A helix that mixes acidic, basic and aromatic side chains poses an awkward problem for an antibody. Covering its nonpolar surface also takes water away from the charges close by, and a side chain that suits one neighbor may repel the next. The target here, small ribosomal subunit protein bS16, offers such a site.

Target sequence: MLMIRLSRRGARKQPHYRIVVIEKDRARDGRSVEVVGTYNPRTNPGSIELKRERVEYWVSKGAQMSDRVKKLWDKTPAAPASVA

Starting antibody Fv: VH: QVQLVQSGAEVKKPGSSVKVSCKASGGSFSSVRIHWVRQAPGQGLEWMGGIFPSDGTTDYNQRFKGRVTITADESTSTAYMELSSLRSEDTAVYYCARTKVSLFRKTYEDYWGQGTLVTVSS VL: DIVMTQTPLSLSVTPGQPASISCRSSQSVLNLFGIYVLHWYLQKPGQSPQLLIYFASNRFSGVPDRFSGSGSGTDFTLKISRVEAEDVGVYYCMQGFGLSDTFGQGTKLEIK

Computed backbone of the complex, before any changes:
Amino acid sequence: MLMIRLSRRGARKQPHYRIVVIEKDRARDGRSVEVVGTYNPRTNPGSIELKRERVEYWVSKGAQMSDRVKKLWDKTPAAPASVA
Amino acid sequence: QVQLVQSGAEVKKPGSSVKVSCKASGGSFSSVRIHWVRQAPGQGLEWMGGIFPSDGTTDYNQRFKGRVTITADESTSTAYMELSSLRSEDTAVYYCARTKVSLFRKTYEDYWGQGTLVTVSS
Amino acid sequence: DIVMTQTPLSLSVTPGQPASISCRSSQSVLNLFGIYVLHWYLQKPGQSPQLLIYFASNRFSGVPDRFSGSGSGTDFTLKISRVEAEDVGVYYCMQGFGLSDTFGQGTKLEIK
């Protein structure tokens, strides 16, 4: 099962997160399918960088979002629709 | 208009490799996915793998056991598929296809190249 | 891999009559947003495949409204309400769920 979740970068006092796509059943060695964003909770406001089109691709392929990723997704605006 | 133009037909010997190119014109390489699909004579379609050209992220059909390598050059808007250790069963037309999906806009872009015949003969 | 099984594999239809093609997936292709990741392609003789239906039921741009897709669970159907000569070719269902895409075996549609 594909999952989009936060991945903590190292054991520092200044945590930073990558937003990663993983294959849950094959995540034993910790390898991700793709990094689709970053989250830095220590900035004010918290800094969210999200590749929304890549997230949409993986969701279209059946990826689930963790509760934390879903919250970050809801906080980032979709790009304005192009006027055709 | 988006167009995908593939390299020309090739004749190869068993055990060799082939590299097929797919040049995109008339559209952005950003946020698109390039897929490779082959079709043996008289047979159905078989997905081989795909790439996001913007950062090189790939995924592959495990049936090829690492014989397939997909790459892209964003500066030339060209994707490549290399198939190694060719066998007679690899004789097929090889297609590239470009997709872009937006779930919230409910849009789906889909464009296919003309196909490249690769013949593997002993 | 998710196996896609099409029935029938061959179809011969009198012009003006309806046609129906079934596709069954070996497991669910329903994503987080309640969308079935199931698509239909037509390959006309001598041409590259072209998309007809995406996400089970959405007609692709330029596809005539005589084509429709439906389904739920693991069972999906492509219907042509009134077959025309230009509809000749091989129809494929394709799933895009998970890491690997897979196609059905194809259904050849001919005019009799």

All structures and binding changes below are computed predictions, and none is measured at the bench. Binder residues are labelled heavy or light, and numbering runs sequentially along each chain, not by an antibody scheme. Each variant is made from, and compared with, the best design so far, called the reference. The starting design has no reliable pose on the target, so its contacts cannot be assigned.

Heavy S31G removes a small polar side chain from CDR-H1. I'd call it neutral for predicted binding, and the reference stays. The variant has no dependable pose either, but the tie suggests that the serine hydroxyl contributes little in this background.

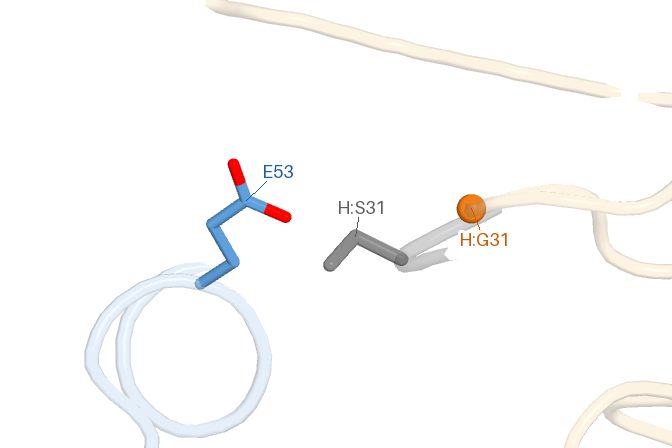
Heavy S31G with target E53, showing the old side chain in gray, the new residue in orange and the target in blue. Dashes in these pictures mark polar contacts in a single prediction; the description keeps to bonds found in a majority of the models.

Light L32D puts a carboxylate in place of a CDR-L1 leucine whose partners are undefined. The variant gives a predicted loss of affinity and is dropped. Its placement remains uncertain. One possibility is that this position needs to be nonpolar, since aspartate is costly to pull out of water.

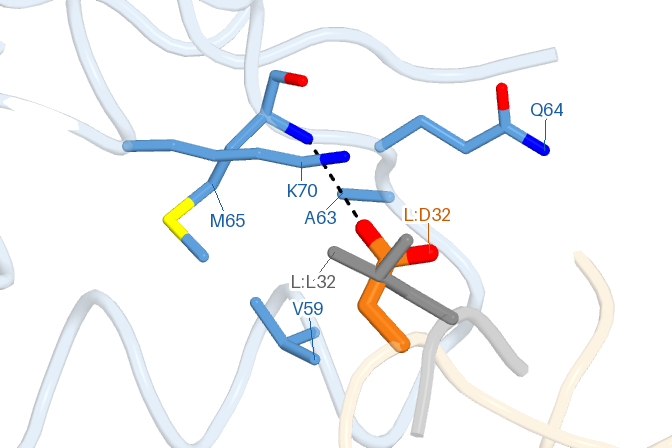
Light L32D with target V59, A63, Q64, M65 and K70.

Light F33S trades the neighboring aromatic ring, also without assigned contacts, for a short hydroxyl side chain. Modelled binding to the target is impaired, so phenylalanine stays. No trustworthy pose emerges, though the loss of a broad hydrophobic surface is a plausible cause.

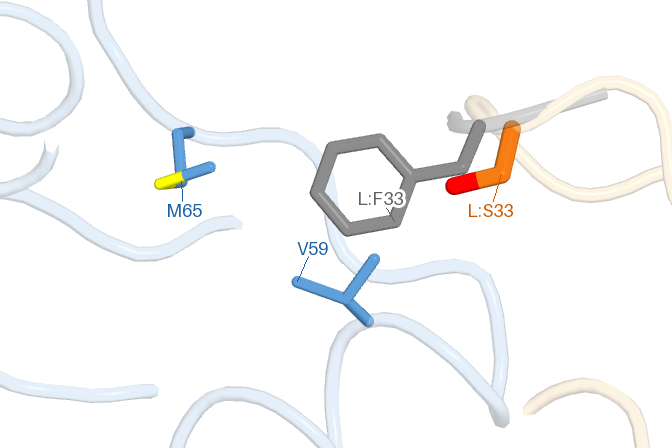
Light F33S with target V59 and M65.

Heavy F52I exchanges a flat ring in CDR-H2 for a branched aliphatic group. With this mutation, the antibody is predicted to bind less strongly, and the reference is unchanged. There is still no settled pose to inspect. Both residues are hydrophobic, which suggests that size or shape matters here.

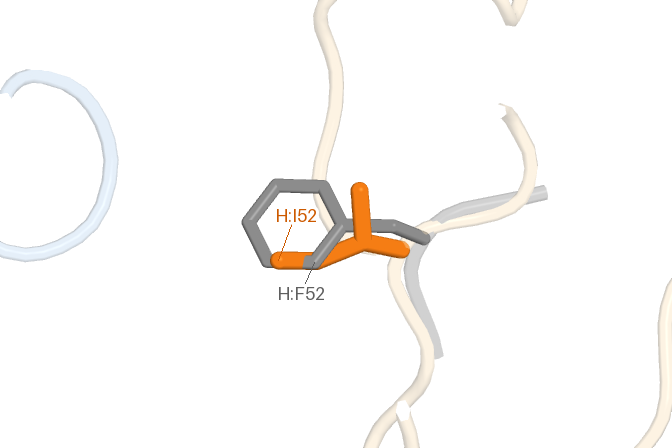
Heavy F52I, with the old binder laid onto the new pose and no target residue near enough to draw.

Heavy D55A cuts a CDR-H2 aspartate, its partners unknown, back to a methyl group. One would expect this variant to bind more weakly than the reference, and it is set aside. The complex remains too uncertain to show why, but simply removing the negative charge does not appear to help.

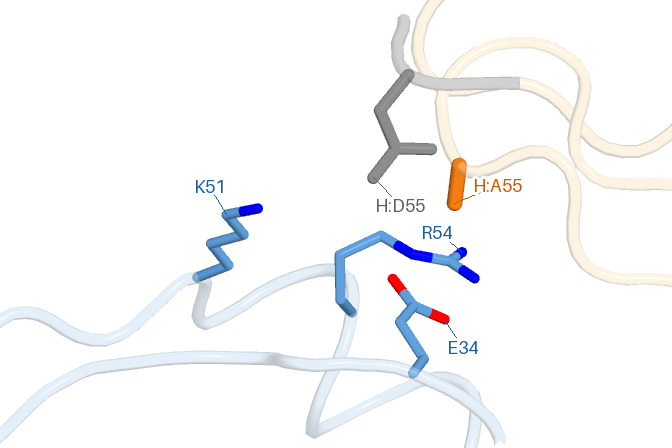
Heavy D55A with target E34, K51 and R54.

Heavy R105H replaces a long cation in CDR-H3 with a shorter, mostly neutral ring. I'd call this a draw for predicted binding, so arginine is retained. The pose is again unresolved, and the result hints only that a full positive charge is dispensable here in the starting design.

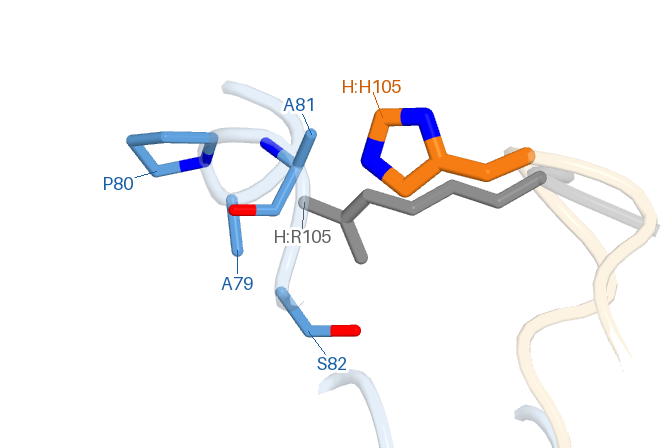
Heavy R105H with target A79, P80, A81 and S82.

Light F97R turns a CDR-L3 aromatic residue with no established contacts into a flexible cation. Predicted affinity falls, and the mutation is discarded. Without a credible pose, the cost of losing the ring cannot be separated from that of adding a charge.

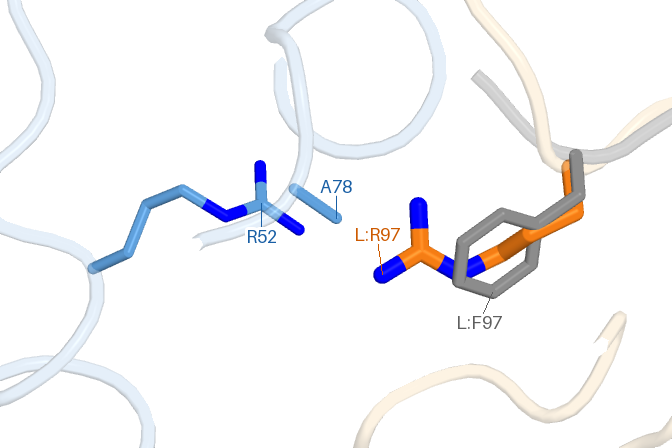
Light F97R with target R52 and A78, the old binder laid onto the new pose.

Heavy V101R substitutes a long, charged side chain for a compact valine in CDR-H3. Computed binding is impaired, and the starting design remains the reference. The model still cannot place the antibody with confidence. A preference for nonpolar chemistry at this position would fit, but that is an inference.

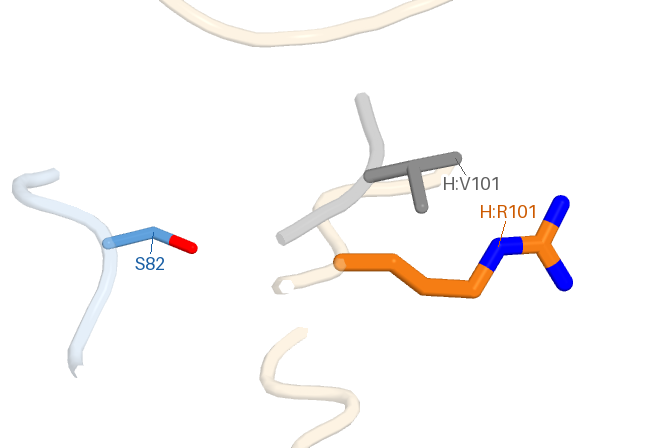
Heavy V101R with target S82.

Heavy D55Q and light N31D come together, turning an acid into a longer amide in CDR-H2 and an amide into an acid in CDR-L1. Neither old residue has assignable contacts. With both mutations, the antibody is predicted to bind far more strongly, and this variant becomes the reference.

A defined pose now appears. Heavy Q55 rests against target E34 and R54, while light D31 contacts target V59. Glutamine may suit a spot between opposite charges because it is polar without repelling either. Since heavy D55A fares worse, any benefit would have to involve more than deleting the acid. Neither mutation is tested alone, however, so the gain belongs to the pair.

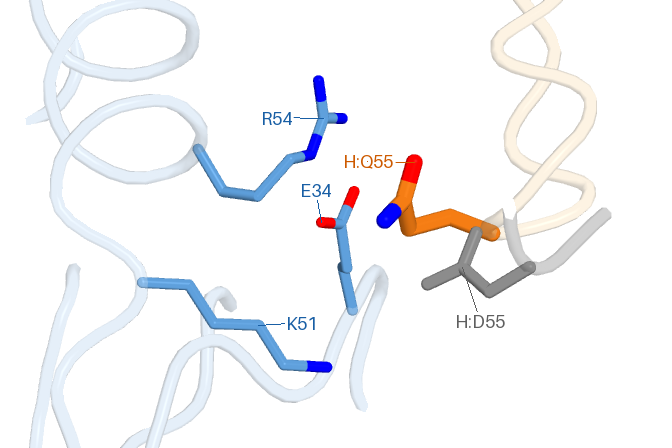
Heavy D55Q with target E34, K51 and R54.

Light V37M lengthens a CDR-L1 side chain that lies against target S60. One would expect the variant to bind more tightly than the reference, and it is carried forward.

Methionine still meets target S60, and heavy L103 now reaches that serine too. Elsewhere, heavy Q55 loses contact with target E34, and heavy T57 gives up both its hydrogen bond to target E34 and its packing against target W58. The flexible, unbranched methionine may let the loops settle around target S60 in a way that outweighs these losses.

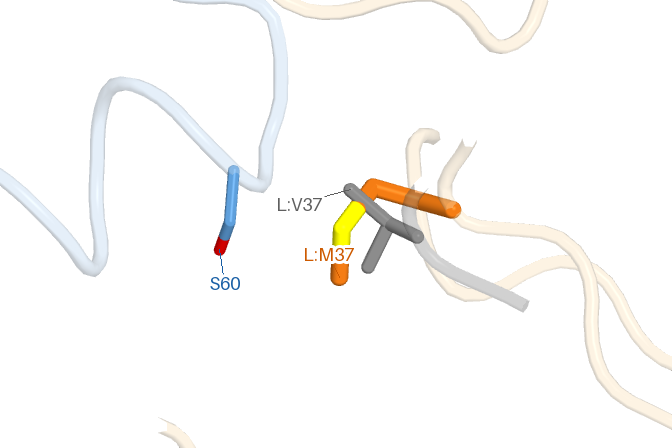
Light V37M with target S60.

Heavy R33Y puts a neutral aromatic residue in place of a CDR-H1 arginine that sits close to another positive charge, target K61. I'd call it a loser for predicted binding, by a wide margin, and arginine stays. The variant no longer has a reliable pose. Any relief of charge repulsion is apparently outweighed, whether by a poorly fitting ring or by the loss of something arginine supplies.

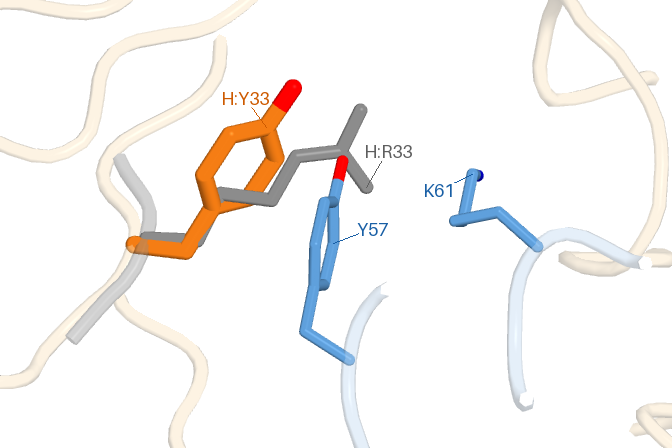
Heavy R33Y with target Y57 and K61, the variant laid onto the earlier design's pose.

Heavy R33S replaces the same arginine, beside target K61, with a small polar residue. The variant gives a large predicted loss of affinity and is rejected. Serine makes no consistent contact with the target, and light L32 loses its contact with target Q64.

Because a large and a small replacement both fail, crowding by tyrosine cannot be the whole story. Arginine may support the surrounding loops or the wider charge balance, but its contacts do not explain its importance.

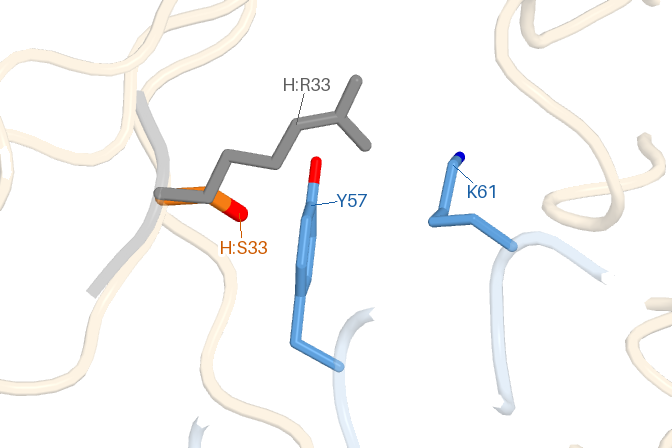
Heavy R33S with target Y57 and K61.

Heavy V101F enlarges the CDR-H3 valine, which has no persistent target contact in the current reference. Modelled binding is improved, and the variant takes over as the reference.

The new ring lies against target S60. Heavy F104 also gains contact with target W73, and light D31 with target S60, while light L32 loses target V59. Phenylalanine probably spans a gap that valine cannot. The loss with arginine at this position, although in an earlier background, suggests that reach alone is insufficient and that a nonpolar face helps.

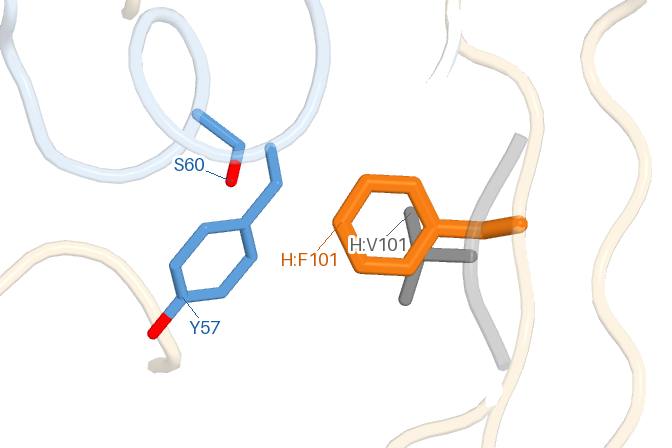
Heavy V101F with target Y57 and S60.

Light F33Y adds a hydroxyl to the CDR-L1 ring that nestles among target V59, M65 and W73. One would expect this variant to bind far more weakly than the reference, and it is not kept.

Of those partners, tyrosine retains only target V59, and heavy F104 also loses target W73. The likely reason is that this hydrophobic patch has no room or suitable hydrogen-bond partner for the hydroxyl. Together with light F33S, the result points to a need for a side chain that is both large and nonpolar at its tip.

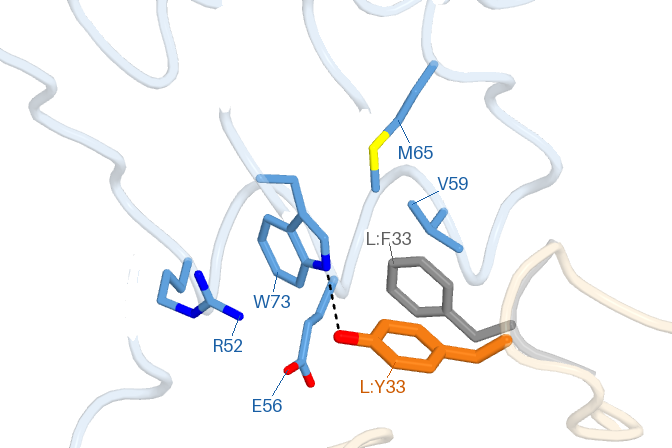
Light F33Y with target R52, E56, V59, M65 and W73.

Light D31E adds a methylene to the aspartate that touches target V59 and S60, leaving its charge intact. With this mutation, the antibody is predicted to bind less strongly, so aspartate stays. Glutamate keeps both partners, and light L32 even regains target V59, so the contacts do not account for the decline. The longer side chain may place its charge less well or cost more to hold still.

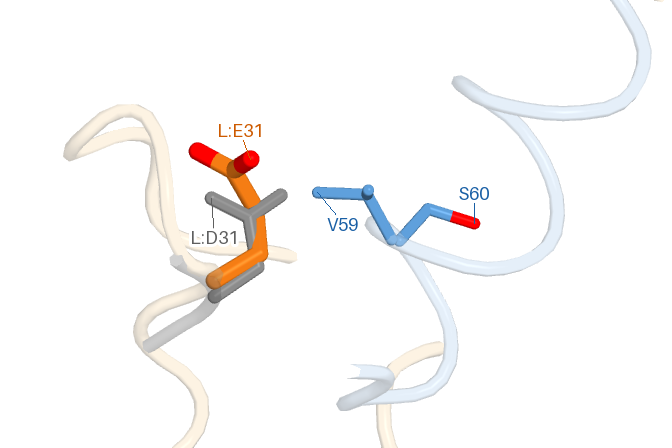
Light D31E with target V59 and S60.

The best design of the series carries heavy D55Q and V101F together with light N31D and V37M. Its predicted binding is far better than that of the start, and its modelled interface is of moderate confidence.

Final antibody Fv: VH: QVQLVQSGAEVKKPGSSVKVSCKASGGSFSSVRIHWVRQAPGQGLEWMGGIFPSQGTTDYNQRFKGRVTITADESTSTAYMELSSLRSEDTAVYYCARTKFSLFRKTYEDYWGQGTLVTVSS VL: DIVMTQTPLSLSVTPGQPASISCRSSQSVLDLFGIYMLHWYLQKPGQSPQLLIYFASNRFSGVPDRFSGSGSGTDFTLKISRVEAEDVGVYYCMQGFGLSDTFGQGTKLEIK

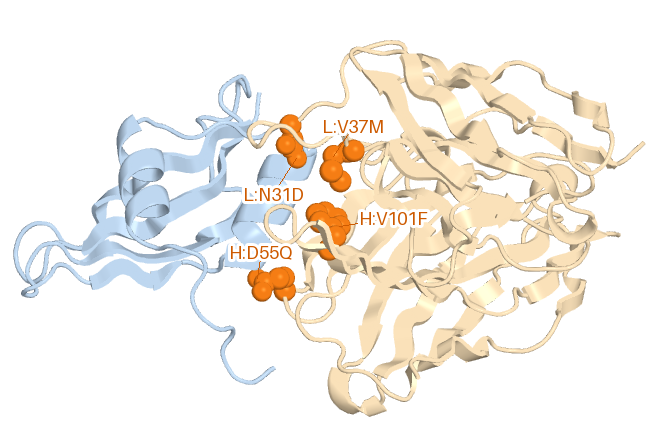
The whole final complex, with the target in pale blue, the binder in pale orange and the side chains that differ from the start as orange spheres.

The predictions favor a binder that covers the target helix from E53 to K61 and extends onto the hydrophobic patch formed by target V59, M65 and W73. Phenylalanine suits that patch at light 33, flanked by light L32 on target Q64 and M65 and by heavy F104 on target W73. Around target S60, they favor nonpolar side chains with reach, namely light M37 and heavy F101. Heavy L103 joins them and makes a backbone hydrogen bond to target E56. Aromatic rings are also preferred over the replacements tried at heavy F52, against target R54 and Y57, and at light F97, against target K61 and G62.

Polar contacts complete the modelled interface. Target K61 forms a salt bridge with light D101 and hydrogen bonds with the backbone of light G96 and G98, while target E53 pairs with heavy K100, although no variant tests these binder positions. Heavy S31 also hydrogen-bonds to target E53, and heavy T57 touches target W58 in the final model. The predictions favor glutamine at heavy 55 together with the short acid at light 31, and they favor keeping heavy R33 despite its like-charged neighbor.

They argue against the charged replacements tried at light 32, light 97 and heavy 101, against shrinking light F33 or adding a hydroxyl to it, and against lengthening light D31.